# Editing a minibinder against a Paenibacillaceae carrier domain-containing protein

Target, a carrier domain-containing protein from Paenibacillaceae: MARSEHVEGEVTLTIPQSALLEQLITKKLCEVFNRTVEVGSETDLRDEGLDSLKMIALIVSIEVEFDIQIDDDDLLIDNFSSIKKIAILLSGKYGEQ

Starting binder: PIPRERLRARLQVVYSILRARYPGPGELPIVDRSMREFIAHIADLGGYPEALALEVLEEVKPAN

Folding the sequences together gives this model.
Amino acid sequence: MARSEHVEGEVTLTIPQSALLEQLITKKLCEVFNRTVEVGSETDLRDEGLDSLKMIALIVSIEVEFDIQIDDDDLLIDNFSSIKKIAILLSGKYGEQ
Amino acid sequence: PIPRERLRARLQVVYSILRARYPGPGELPIVDRSMREFIAHIADLGGYPEALALEVLEEVKPAN
């Protein structure tokens, strides 16, 4: 399936479906790292340079994008160590209706 | 931009991380230009100038 998609995101107030969520997370990672971050969803982001400080920058970017507040209890590097983990956190805890 | 208090809370976590990396009495060190630029970047992501980050730093300084 060849899909030409809108790559420029719109401001959203809700957590999107898992596939779109992972694309948005990747976009935010690129913004935080100031470079292209093209890794698999289970790749350990700490090996890509994610640390506690970059995690906070990522969290701020996510909070602005979705207009949410991520709990301090979730601010653990292990929760953000892969794109898949970040997506599960957001869609599970912050994506419920 | 995110609410000012939300960004303040995020910056407090940033300064707590920096304290853990640079333990010791007194003021939290700003170790180089790149760290200050990174902190300014976080404020900007939240929609605020660097001055907010400096306000938070003053508020979270340890009382002696």

All structures and effects below were computed by a structure prediction model, not measured, and real binding may differ.

## I2S+A53I

Binder loop residue I2 lay against target E63 and V64, while A53, in helix 3, had no stable target contact. With I2S+A53I, predicted affinity fell, so the starting design remained the reference, the best design so far.

Neither new residue held the target, and binder R6, L7 and R10 each lost some packing. Other contacts formed, however, leaving the cause uncertain.

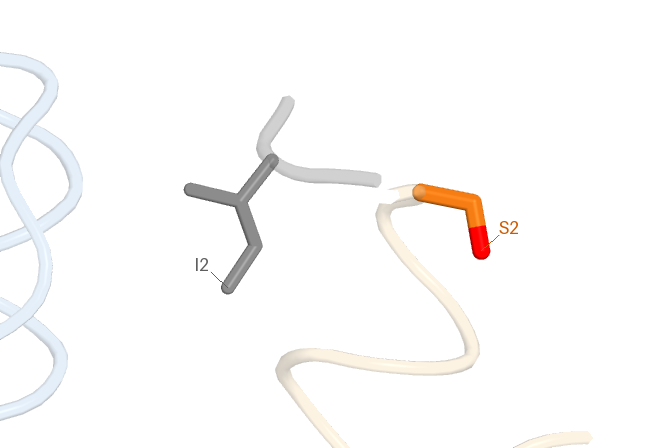
I2S, with the old binder overlaid on the new pose (old side chain gray, new orange); target residues, otherwise blue, are too distant to appear. The close-ups each come from a single predicted structure, whose polar contacts are dashed; the discussion ignores those that don't recur across predictions.

## R6W+V14T

In binder helix 1, R6 hydrogen-bonded to the target's I68 backbone and touched Q69, while V14 met target L53 and I56. The prediction was that R6W+V14T weakened binding.

W6 hydrogen-bonded to target E63, but T14 only grazed valine's former partners. A hydroxyl may suit that nonpolar patch poorly, though neither edit was tested alone.

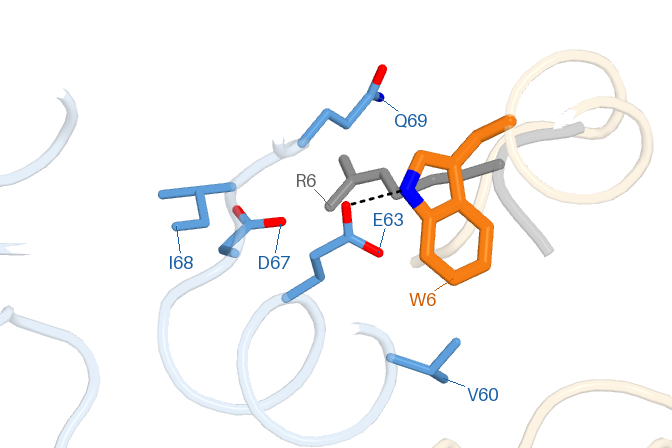
R6W beside target V60, E63, D67, I68 and Q69.

## R21W+G46W

Binder R21, in helix 1, formed a salt bridge with target D51 and touched L53; loop residue G46 brushed target V60 and V64. With R21W+G46W in place, modelled engagement was far worse than for the reference.

The variant could not be placed reliably. One or both bulky rings may have been hard to accommodate.

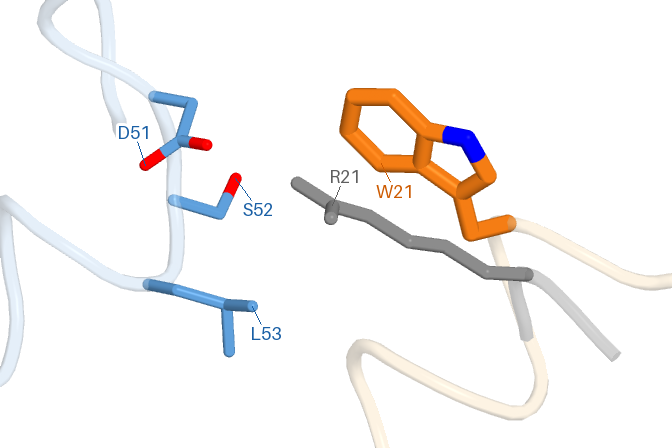
R21W, overlaid on the earlier pose, beside target D51, S52 and L53.

## S16N+G47L

Neither S16, in binder helix 1, nor loop residue G47 touched the target consistently. Introducing S16N+G47L improved predicted binding, and this candidate became the reference.

L47 settled against target V60, S61 and V64, while N16 made no lasting contact. Binder H41 gained a hydrogen bond to the target's V32 backbone, and binder R21 lost its salt bridge. Leucine covering the two valines plausibly drove the gain, although it was not isolated.

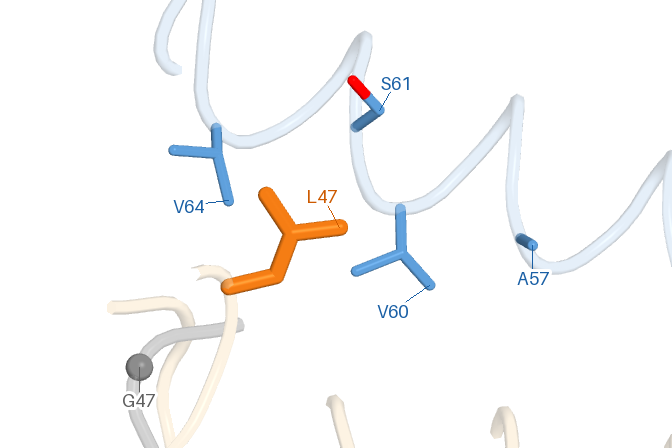
G47L beside target A57, V60, S61 and V64.

## E27D+P62A

Binder E27, in helix 2, and P62, in helix 3, both lacked stable target contacts. The modelled interaction benefited from E27D+P62A, and both edits joined the reference.

The contacts were unchanged and did not explain this. Replacing proline with alanine might have steadied helix 3.

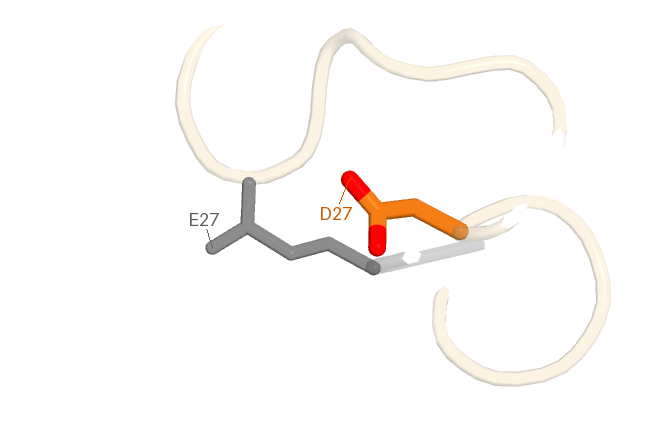
E27D, with no target residue near enough to draw.

## R10M+I17E

From binder helix 1, R10 lay across target I56, I59 and V60, formed salt bridges with E63 and D72, and hydrogen-bonded to the I70 backbone. Binder I17 touched target S52 and L53. The computed verdict on R10M+I17E: strongly affinity-reducing.

No dependable binding arrangement emerged. Methionine can mimic arginine's nonpolar stem but not its charged tip, a likely liability beside two acidic residues.

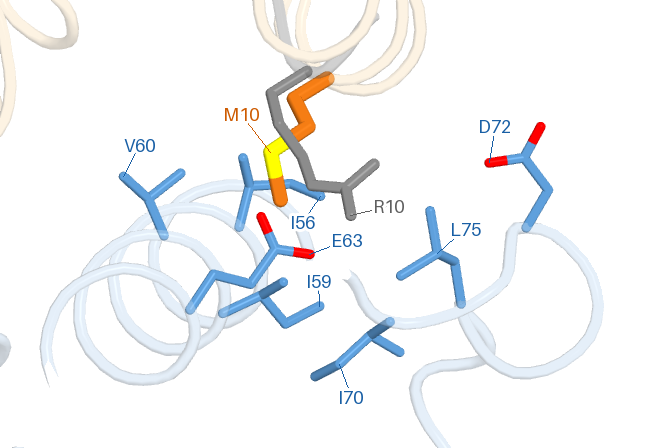
R10M beside target I56, I59, V60, E63, I70, D72 and L75.

## R6Y+F38M

In the reference, binder R6 hydrogen-bonded to target Q69, and F38, in helix 2, rested on target I56 and A57. With R6Y+F38M, predicted affinity fell sharply.

The binder's position became uncertain. Losing arginine's charge, phenylalanine's rigid ring, or both could have been responsible.

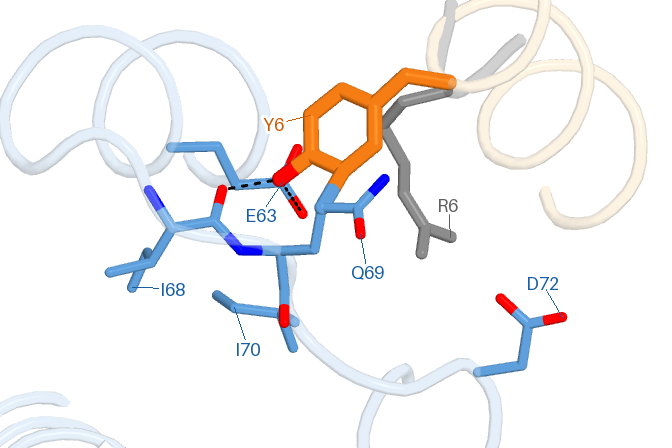
R6Y beside target E63, I68, Q69, I70 and D72.

## R6Y+I17H

This candidate again replaced binder R6, the partner of target Q69, now along with I17, which touched target S52 and L53. R6Y+I17H was expected to weaken binding greatly.

Y6 touched target Q69 without the hydrogen bond, while H17 hydrogen-bonded to target S52 but left L53. The shared edit cast suspicion on tyrosine, without clearing histidine.

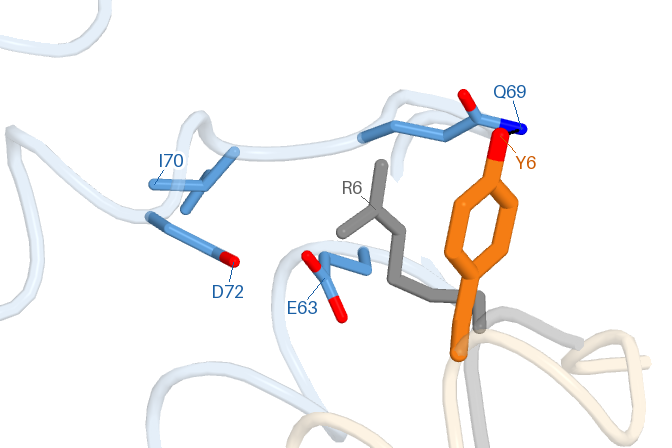
R6Y beside target E63, Q69, I70 and D72.

## P1I+L47F

The binder's terminal P1 had no stable contact, whereas loop residue L47 covered target V60, S61 and V64. With P1I+L47F in place, predicted engagement was much poorer than for the reference.

F47 kept the same partners, and I1 skimmed target V64, so the contacts offered little explanation. A flat ring may fit less well than leucine, or proline may have shaped the terminus.

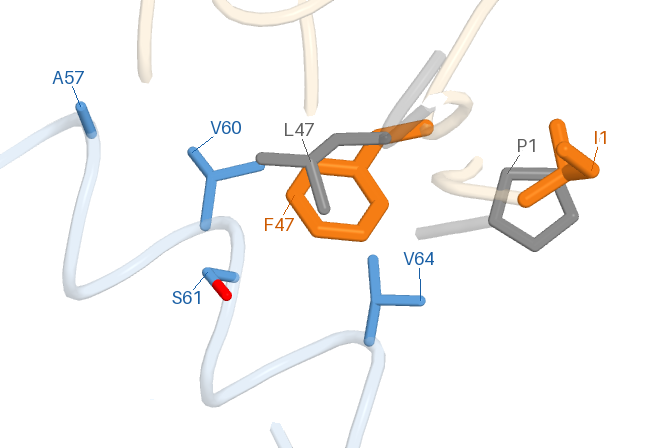
L47F and P1I with target A57, V60, S61 and V64.

## F38L+L45Q

In binder helix 2, F38 met target I56 and A57, and L45 met target E31. Introducing F38L+L45Q brought a steep decline in predicted binding.

L38 kept those partners and added target L53, but Q45 only brushed target E31, V32 and S61. Binder H41 lost its hold on target V32. A smaller side chain at 38 and a polar one at 45 may have loosened the helix's fit.

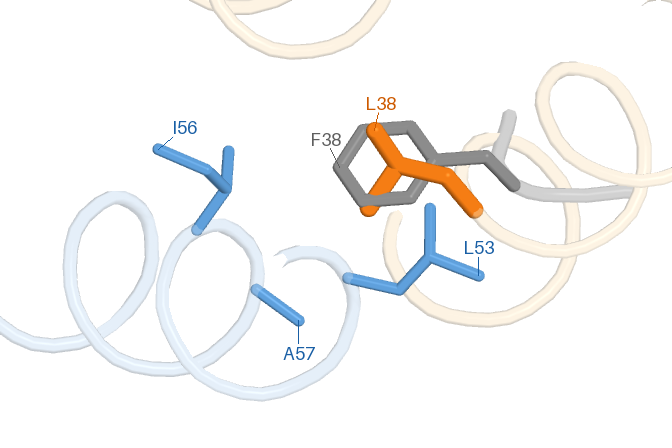
F38L beside target L53, I56 and A57.

## F38L+L45M

The same binder positions, facing target I56, A57 and E31, were edited with 45 kept nonpolar. The modelled interaction with the F38L+L45M variant suffered heavily.

M45 reached target E31 and V32, but L38 touched only L53. As in the previous candidate, binder V13 lost target I56. Polarity at 45 could not explain both declines, making the missing ring at 38 the simpler, though unproven, explanation.

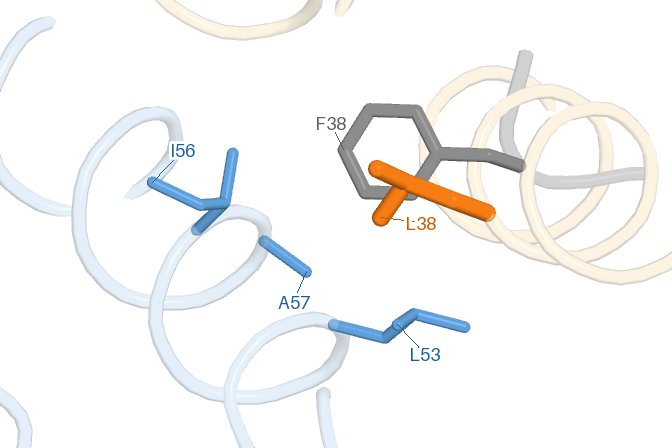
F38L with target L53, I56 and A57.

## R6Y+V14F

Binder R6 bonded to target Q69, and V14, further along helix 1, touched target I56. The computed verdict on R6Y+V14F: strongly affinity-reducing.

Y6 kept a hydrogen bond to target Q69, and F14 spread over S52, L53 and I56, while binder V13 lost that isoleucine. Every R6Y candidate had fared badly, suggesting that hydrogen bonding could not replace arginine's charge, though each carried another edit.

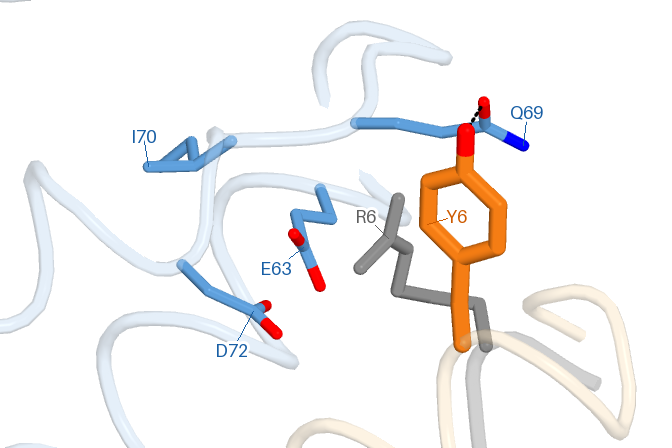
R6Y with target E63, Q69, I70 and D72.

## I42P+L45E

In binder helix 2, I42 sat against target A57 and V60, and L45 against target E31. With I42P+L45E, predicted affinity dropped steeply.

The binder adopted a different pose, in which neither new residue held the target. Proline probably disturbed the helix, and glutamate may have been repelled by target E31.

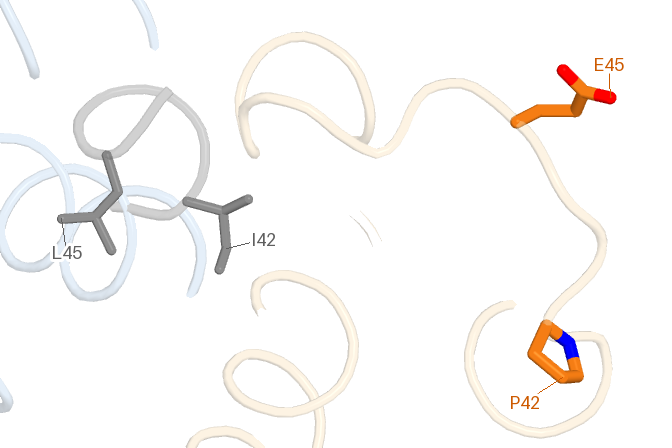
I42P+L45E, with the old binder overlaid on the new pose and no target residue near enough to draw.

## I2V+I17E

Binder I2 touched target E63 and V64, and I17 touched target S52 and L53. The prediction was that I2V+I17E left binding about unchanged, and the reference was kept.

V2 made no stable contact and E17 only grazed target S52. Meanwhile, binder R6 gained a salt bridge with target D67, and binder Y48 reached target V60 and V64, perhaps compensating. Tolerance of I17E here pointed to R10M as the likelier cause of the R10M+I17E decline.

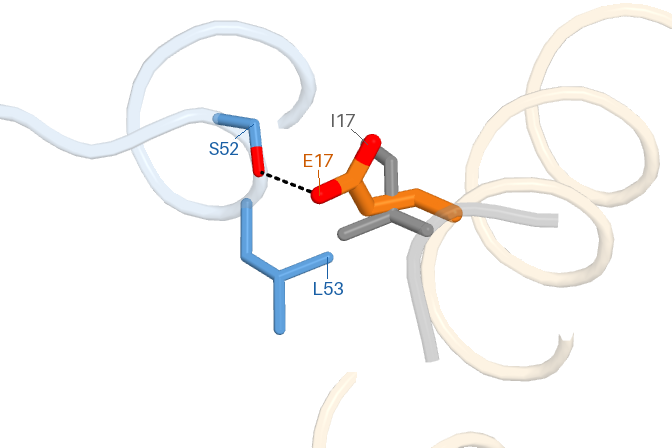
I17E beside target S52 and L53.

## R6W+R10W

Two binder arginines were replaced: R6, bonded to target Q69, and R10, paired with target E63 and D72. With R6W+R10W in place, modelled engagement was far worse than for the reference.

No trustworthy pose was found. Bulky neutral rings presumably could not reproduce the charge pairing on this acidic surface.

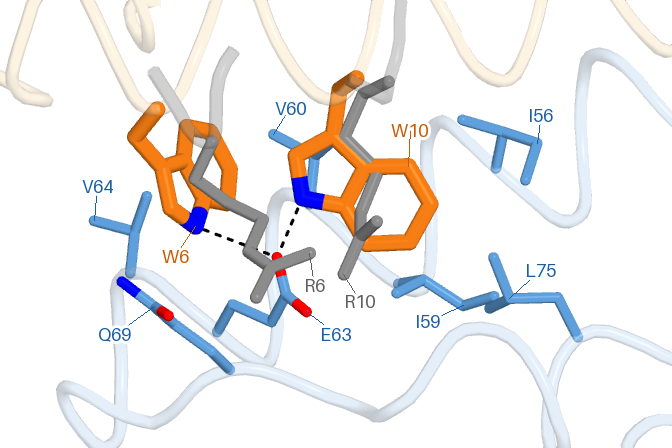
R10W and R6W with target I56, I59, V60, E63, V64, Q69 and L75.

## I2S+A53I on the updated reference

Binder I2 still touched target E63 and V64, and binder A53 still lacked a stable contact. Introducing I2S+A53I now improved predicted binding, and the candidate became the reference.

Neither new residue held the target, but binder P1 reached target Q69 and binder R6 formed a salt bridge with target D67. Releasing position 2 may have let the terminus rearrange, although that bridge had brought no net gain with I2V+I17E. Since the same edits had hurt the starting design, their effect apparently depended on the surrounding sequence.

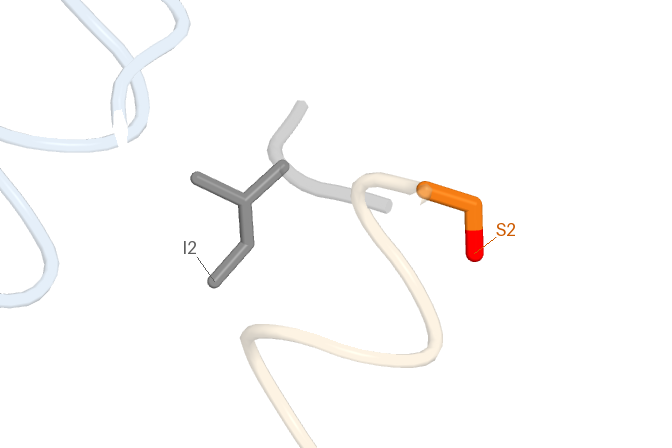
I2S, with the old binder overlaid on the new pose and no target residue within drawing range.

## S16N+G47L+E27D+P62A+I2S+A53I

The best design overall combined these edits and was predicted to bind far better than the start, with a confidently modelled interface.

Final binder: PSPRERLRARLQVVYNILRARYPGPGDLPIVDRSMREFIAHIADLGLYPEALILEVLEEVKAAN

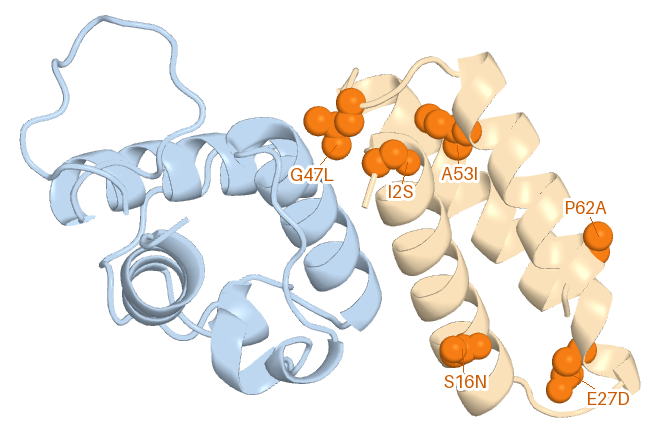
The final complex, with the target pale blue, the binder pale orange and side chains that differ from the start as orange spheres.

## What the target wanted from a binder

The predictions favored arginine at binder positions 6 and 10. R10 joined nonpolar contact over target I56, I59 and V60 to salt bridges with E63 and D72, while R6 engaged target D67 and the I68 backbone.

Nonpolar binder residues carried much of the remainder: V13, V14 and aromatic F38 around target I56; I42 over target A57 and V60; and L47, helped by Y48, over target V60 and V64. Binder H41 hydrogen-bonded to the target's V32 backbone, with L45 alongside. Binder positions 2 and 17 accepted change in some settings.

Because edits came in pairs, these individual preferences remained inferences. The predictions argued against neutral replacements for either arginine, losing the ring at 38, adding bulky aromatics at 14, 21, 46 or 47, and placing proline at 42 or polar side chains at 14 or 45.